User: The target is OLC1v1001544C1 from Oldenlandia corymbosa var. corymbosa, possibly just one domain of it: MSTPEKIQEKIAMEIYFAKKLRKEIQRVKELQRKNDEKEALILIGEMEAGIIKAQDLDLRQTELTRAFVKNMLKSLEDHKKQEENKEGVQSNAVPAQGNEDGN

The starting design is a 91-residue minibinder: MFSLKDIDAKGSRALAYALAYAKKKAEKNGDDGPIDEPFARMFEAFDIDYDDVDVKDVSEDELAKSIKLIAELLKELDEVEKKKKKKKKKK

A model of the two together, with the target as the first chain:
Amino acid sequence: MSTPEKIQEKIAMEIYFAKKLRKEIQRVKELQRKNDEKEALILIGEMEAGIIKAQDLDLRQTELTRAFVKNMLKSLEDHKKQEENKEGVQSNAVPAQGNEDGN
Amino acid sequence: MFSLKDIDAKGSRALAYALAYAKKKAEKNGDDGPIDEPFARMFEAFDIDYDDVDVKDVSEDELAKSIKLIAELLKELDEVEKKKKKKKKKK
């Protein structure tokens, strides 16, 4: 029975536990992020329905909800931009006639 | 089955449009985009089957109204955040 071999086994076990703990911490962070997003969506729906006012939120809730609303707005603006680019390209396709050697 | 009429009854039409658009974008990206994944998880968290949300029920006029409403909400939240930070400091 060798002391170095026992130390090596203990170190390997500690590394394994440290890796497993990091994975669990990441899982907890992911669940917290999901819960924050759900809270923001509920608060937005209640504010839109007139059940609560934005003033009723505390600072943490306000920051959380604002970040989510900003993402929603960006998604909607990106969609609108995509639709305008489609129409702009199709509308400017009239020069496709002029594109063909004629113009 | 979830529809934009159900959300409208709750007064959250802009939210319903944002969810419908997030569904469309998630389908396009295979649900891998950073923005798309948060929306997909929110659909799950609220027990909303975003496959049942039909973007075709939303006109361009309703899209423009939704953008306006969400922009106004963002403005309100920004002002509330500033006020609460100042109040906390002034105490």

Where do they meet?

Reply: On a mostly helical surface. The binder's fourth helix lies along target M47, V69, M72, L73 and L76 and reaches the charged E63 and R66, while its second and third helices cover target L41 and M72. Every structure here, and every verdict on binding, is computed rather than measured.

User: Is binder G11→A + L77→F better, worse or the same for binding?

Reply: Far worse, by prediction, so the start remains the working design. The variant cannot be placed reliably on the target. Binder L77 fits among target M47, T65, R66 and V69, where a rigid ring may be too bulky. But G11 skims target E48 and A49, so its added methyl could also matter.

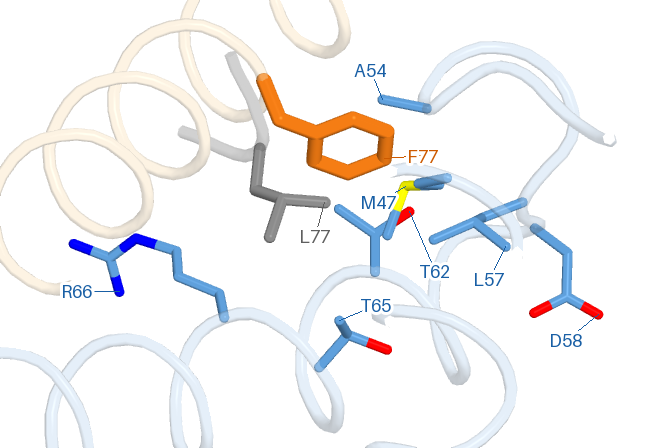
L77→F overlaid on the earlier pose near target M47, T65 and R66, with the old side chain gray, the new one orange and target residues blue. Throughout, dashed lines are the polar contacts of just the one model drawn; the text follows the consensus of the predictions, so the two can differ.

User: Is L15→K + K28→Y + E81→K likely to hurt the interaction?

Reply: No, predicted binding stays about the same, and the edits are not kept. Binder K81 trades a salt bridge with target R66 for one with E63, but now faces R66's like charge. Either charge thus meets one partner and one opponent. As the pose shifts, binder position 15 loses target L41 and M72, and Y28 only grazes target K34.

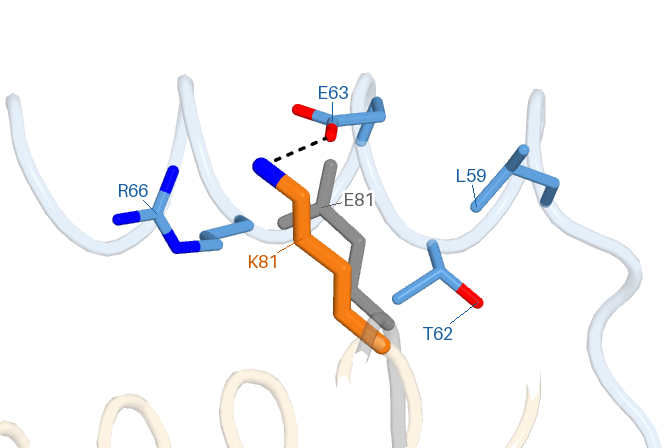
E81→K beside target E63 and R66.

User: Rate F39→Y + I70→P + A71→G as positive, negative or null for affinity.

Reply: Strongly negative in the model, with no dependable pose. Binder F39 and I70 both touch target M72, and I70 and A71 touch target L73. Proline and glycine side by side probably destabilize the fourth helix, though the tyrosine may contribute.

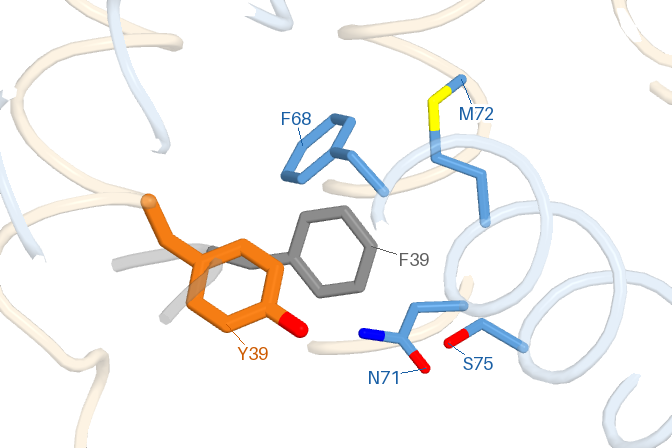
F39→Y overlaid on the earlier pose near target F68, M72 and S75.

User: Is L74→I + E81→Q an upgrade?

Reply: No, a predicted downgrade, and the binder's placement becomes uncertain. Binder L74 rests against target R66, V69 and K70; isoleucine branches nearer the backbone and may fit less well. Glutamine cannot keep E81's salt bridge to target R66, but it also removes the repulsion from E63, so the blame is unclear.

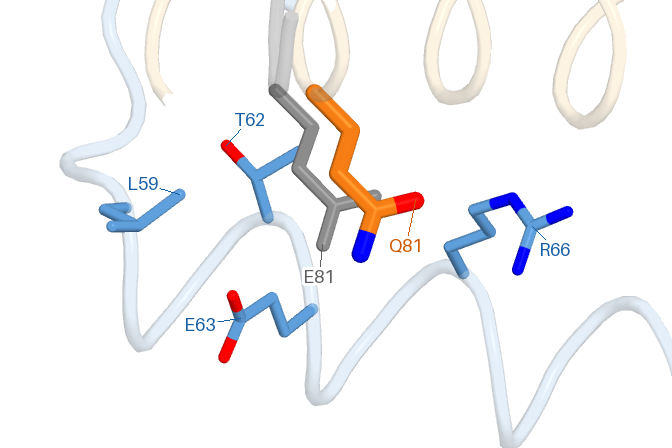
E81→Q near target T62, E63 and R66.

User: Tell me whether I67→M + L77→V leaves binding better or worse.

Reply: Worse, as computed, and no convincing complex emerges. Valine may underfill binder L77's pocket by target M47 and V69, while methionine puts a more flexible chain where I67 meets target L76 and K80. Both larger and smaller replacements for L77 have now fared badly, though each with a second edit.

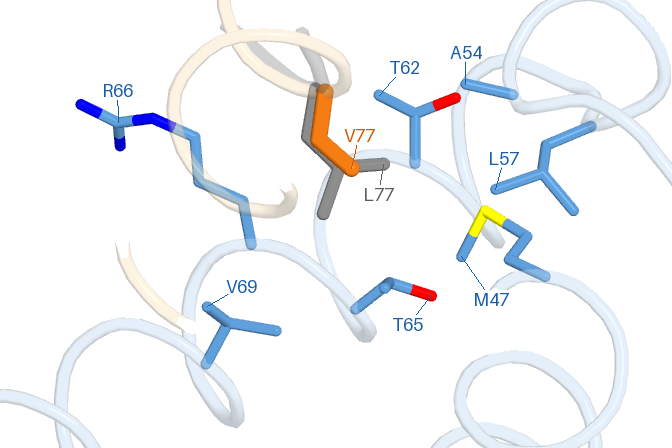
L77→V among target M47, T65, R66 and V69.

User: What does K10→W + Y21→Q do to binding?

Reply: Nothing notable in the prediction, so the working design stands. Binder Q21 loses the tyrosine's contact with target S75, keeps L76 and H79, and hydrogen-bonds to H79, perhaps an even trade. W10 merely brushes target I42 and G45, so its large ring finds little to bury.

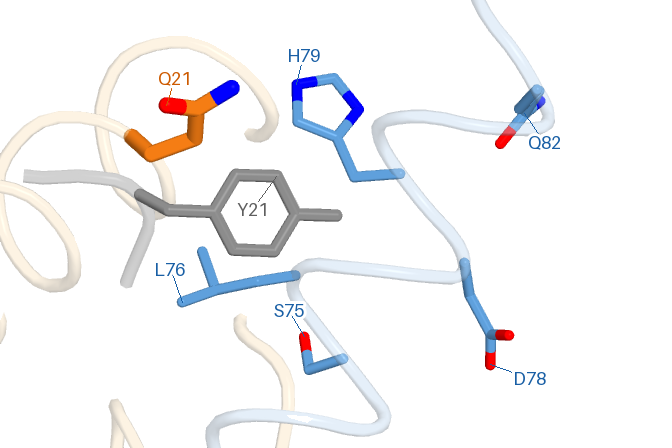
Y21→Q beside target S75, L76 and H79.

User: Is D31→G + K56→E better, worse or the same?

Reply: About the same, by prediction, and not carried forward. Both positions lie in binder loops with no lasting target contact before or after, which probably explains why removing one charge and reversing another matters so little.

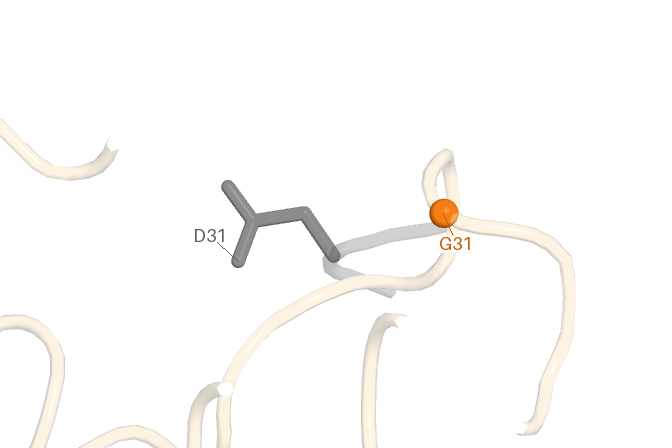
D31→G, with the old binder overlaid on the new pose and no target residue close enough to draw.

User: Is L15→M + I35→V likely to hurt?

Reply: No, modelled binding holds steady, and the working design is unchanged. Binder M15 loses the leucine's contacts with target L41 and M72, as lysine did, suggesting those contacts are dispensable. Loop position 35 stays clear of the target with either side chain.

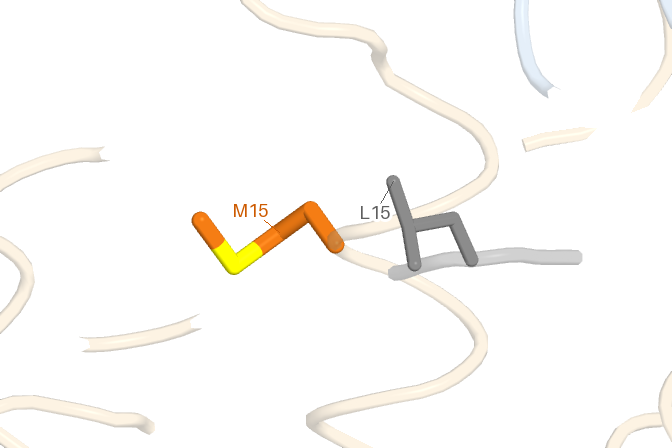
L15→M, with the old binder overlaid on the new pose and no target residue within drawing range.

User: Rate S12→L + M42→A + E81→L for affinity.

Reply: Negative, the model suggests. Binder L81 still meets target T62 and E63 but gives up the R66 salt bridge. A42 still touches target L41, with much less side chain to offer, and L12 only skims target I44 and E48. The pose shifts, and binder A45 and F46 lose target K38 and I42, respectively. No single edit can be blamed.

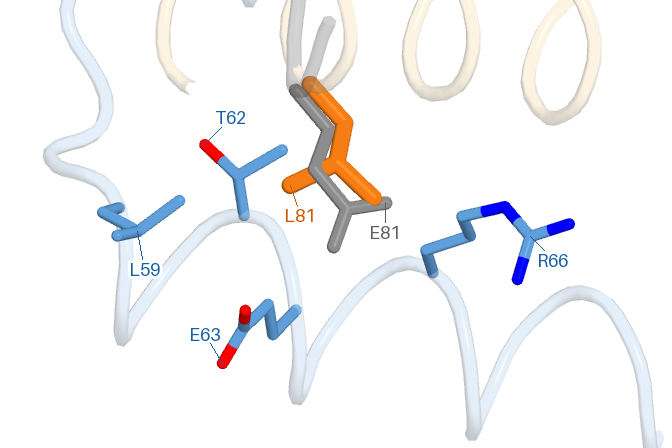
E81→L near target T62, E63 and R66.

User: Is L73→D + E81→P an upgrade?

Reply: No, a computed downgrade, without a trustworthy pose. Binder L73 nestles against target I44, M47 and V69, a greasy patch where burying aspartate's charge should be costly. Proline at 81 removes the salt bridge to target R66 and may also kink the helix.

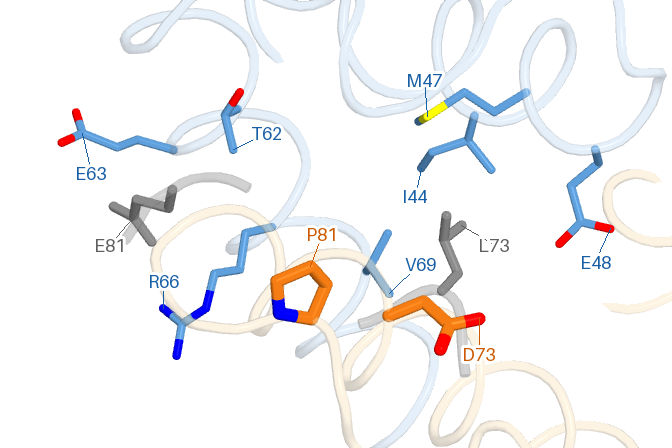
L73→D + E81→P overlaid on the earlier pose near target I44, M47, V69, E63 and R66.

User: Does K25→F + D78→E + E81→L leave binding better or worse?

Reply: Better, as predicted, and this becomes the working design. Binder K25 had no stable contact, whereas F25 lies against target H79, Q82 and E83. E78 still touches target R66, though without the salt bridge. L81 spans target T62, E63 and R66, plausibly using their carbon-rich parts while avoiding charge repulsion. Since E81→L also appeared in a losing trial, the new ring is a tempting explanation, but nothing isolates it.

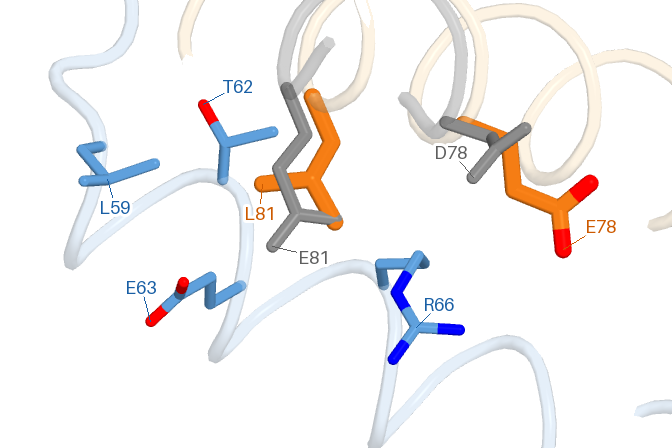
D78→E + E81→L beside target T62, E63 and R66.

User: What does F39→Y + R41→K + L73→H do to binding?

Reply: It weakens predicted binding, and the pose shifts. Binder position 39 leaves target M72, S75 and L76 for L41 and a hydrogen bond with E37. K41 loses the arginine's salt bridge to target E37. H73 abandons target I44 and M47 to hydrogen-bond with E48. The new polar bonds apparently do not repay the lost contacts.

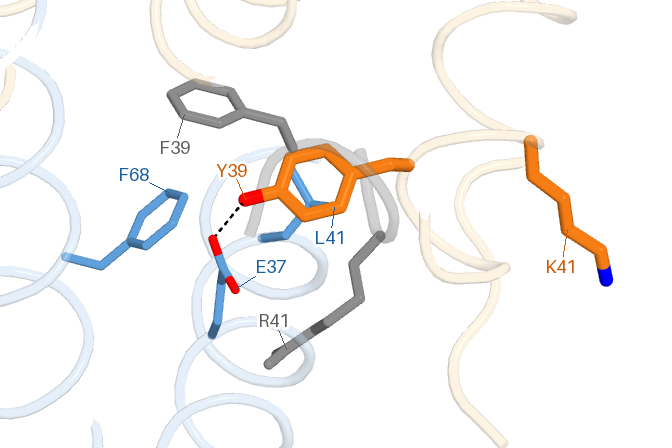
F39→Y + R41→K near target E37, L41 and F68, with the old binder overlaid on the new pose.

User: Is M42→K + A71→L + K88→L better, worse or the same?

Reply: Worse, in the model. In this working design, binder M42 reaches target L41, F68 and M72; lysine touches only G45, plausibly because its charge suits that hydrophobic patch poorly. L71 keeps alanine's contact with target L73, while L88 hardly reaches target L59, which the lysine lay against. The pose also shifts, pulling binder F25 off target H79 and Q82.

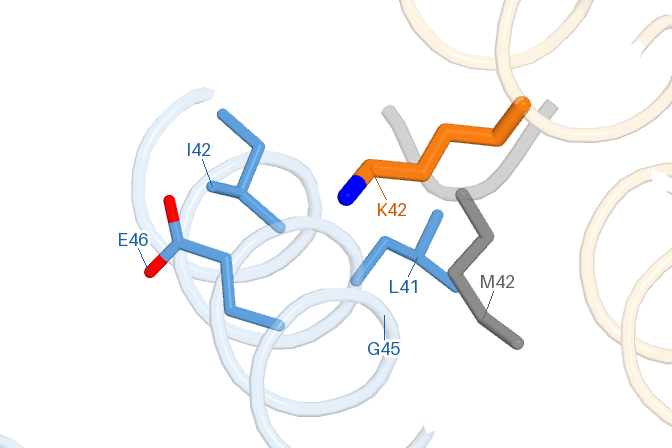
M42→K near target L41, I42 and G45, with the old binder overlaid on the new pose.

User: Is M1→Q + A71→K likely to hurt?

Reply: No, it is predicted to help, and both edits join the working design. Binder K71 retains the contact with target L73 and adds a salt bridge to E77, a good use of lysine's carbon stem and charged tip. Position 1 stays off the target, making K71 the likelier cause. The pose shifts too, however, bringing binder S12 and L15 against target E48.

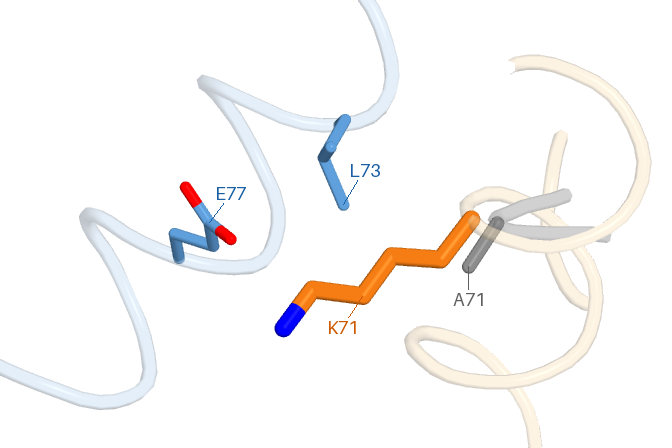
A71→K beside target L73 and E77.

User: Rate L63→K + I70→R + L81→V for affinity.

Reply: Strongly negative, as computed, with no credible placement. Binder L63 covers target L76, H79 and K80, and I70 covers target L73 and L76. Positive charges there would crowd those leucines and approach K80's like charge. Valine at 81 may also fall short of target T62, E63 and R66.

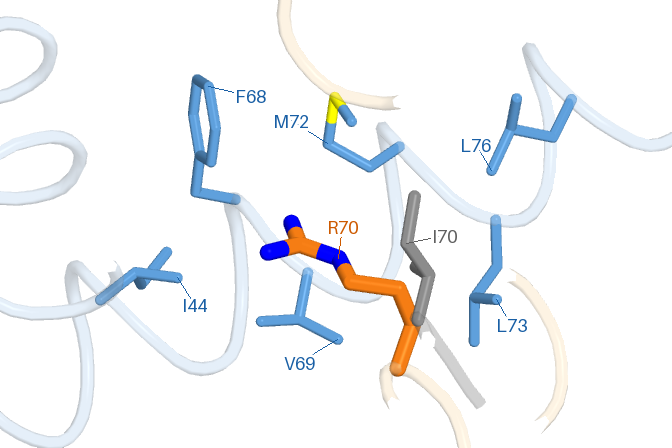
I70→R near target M72, L73 and L76.

User: Is F2→Y + L4→W an upgrade?

Reply: Yes, a predicted upgrade, and it becomes the working design. The edited residues' contacts do not explain it: binder position 2 goes from grazing target A49 and G50 to grazing I42 and E46, and position 4 makes no lasting contact. Elsewhere, binder L19 gains target F68, so the effect may be indirect.

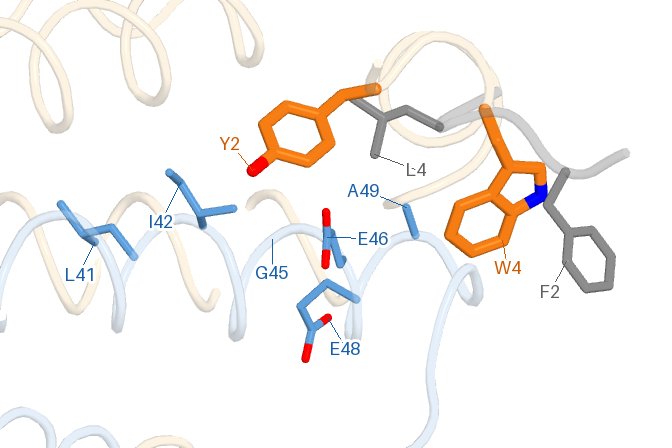
F2→Y + L4→W with target I42, E46 and A49, the old binder overlaid on the new pose.

User: Does Y2→K + K71→H + E76→Y leave binding better or worse?

Reply: Far worse, by prediction. Binder H71 still touches target L73 but loses the salt bridge to E77, consistent with that pairing being useful. K2 loses the tyrosine's faint contacts. Binder Y76 keeps target A54 and gains a hydrogen bond to Q55, yet the pose shifts and binder A22 leaves target M72. Any of the edits could contribute.

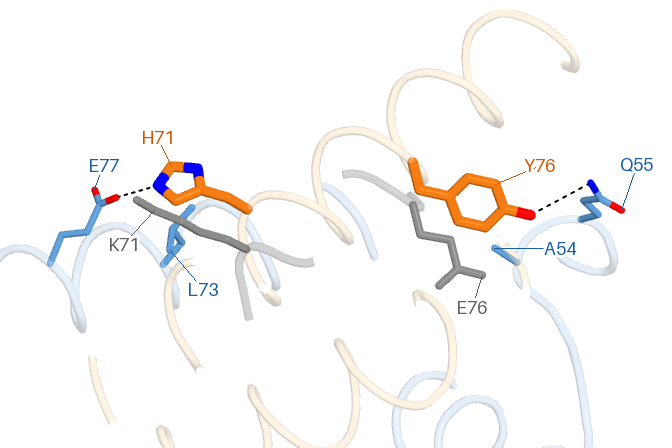
K71→H + E76→Y near target L73, E77, A54 and Q55.

User: What does G33→A + I35→V do to binding?

Reply: It weakens binding in the model, though neither loop position holds onto the target before or after. The pose shifts, and binder L19 and A22 both lose target M72. I35→V was tolerated in an earlier design, so the loop may need glycine's flexibility at 33, but that is only an inference.

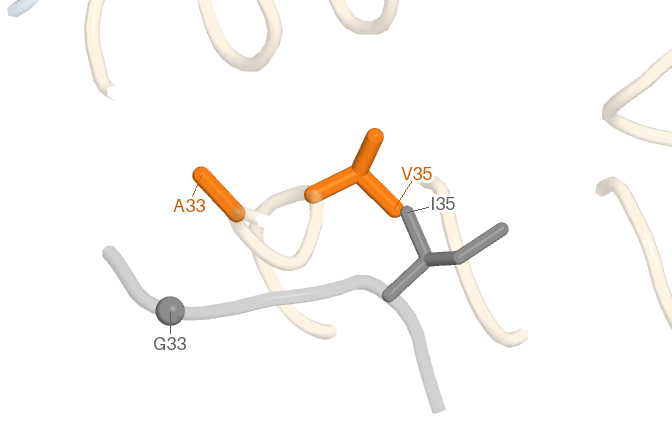
G33→A + I35→V, with the old binder overlaid on the new pose and no target residue near enough to draw.

User: Is M42→A + E60→I better, worse or the same?

Reply: Far worse, as predicted, so the working design stays. Binder position 60 goes from no stable contact to touching target K80, E83, E84 and E87, charged company ill suited to isoleucine. A42 still meets target L41 with less bulk, and binder K23 loses its salt bridge to target E37. Every trial replacing M42 loses ground, though none replaces it alone.

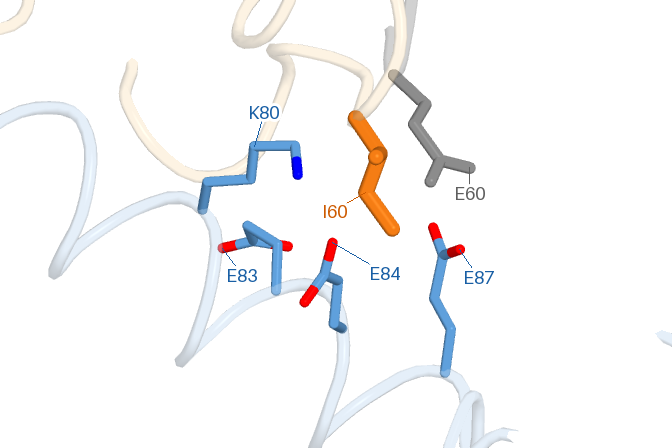
E60→I beside target K80, E83, E84 and E87.

User: Which design comes out best overall?

Reply: The one carrying M1→Q + F2→Y + L4→W + K25→F + A71→K + D78→E + E81→L. It is predicted to bind far better than the start, with a confidently modelled interface.

Its sequence: QYSWKDIDAKGSRALAYALAYAKKFAEKNGDDGPIDEPFARMFEAFDIDYDDVDVKDVSEDELAKSIKLIKELLKELEEVLKKKKKKKKKK

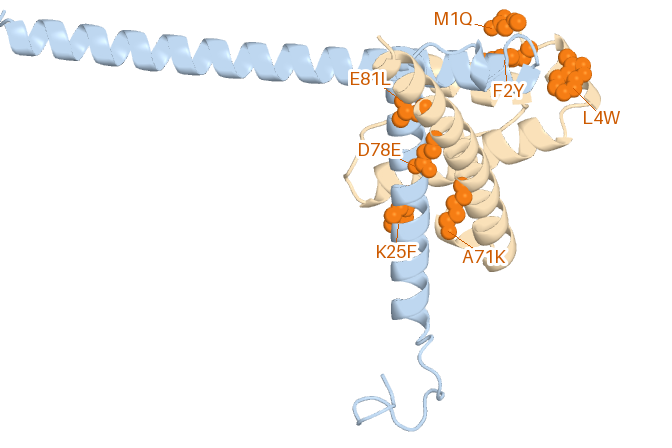
The whole final complex, with the target pale blue, the binder pale orange and side chains that differ from the start as orange spheres.

User: What does this target want from a binder?

Reply: The predictions favor an intact fourth helix with a hydrophobic face: binder L63, I67 and I70 over target L73 and L76, and binder L73, L74 and L77 around target V69. Binder L19, F39 and M42 add nonpolar cover across target L41, F68 and M72.

At the edges, the favored design has an aromatic ring at binder 25 against target H79, lysine at 71 paired with target E77, and leucine at 81 across target T62, E63 and R66. Binder K84 hydrogen-bonds to the target backbone at Q55 and L57.

The predictions discourage charged or polar replacements in the hydrophobic patches, proline in the fourth helix, resizing binder L77, trimming M42, and isoleucine at 60. Binder G33 may be worth keeping despite lying off the interface. Because the edits came in groups, these preferences are firmer as a pattern than for any single position.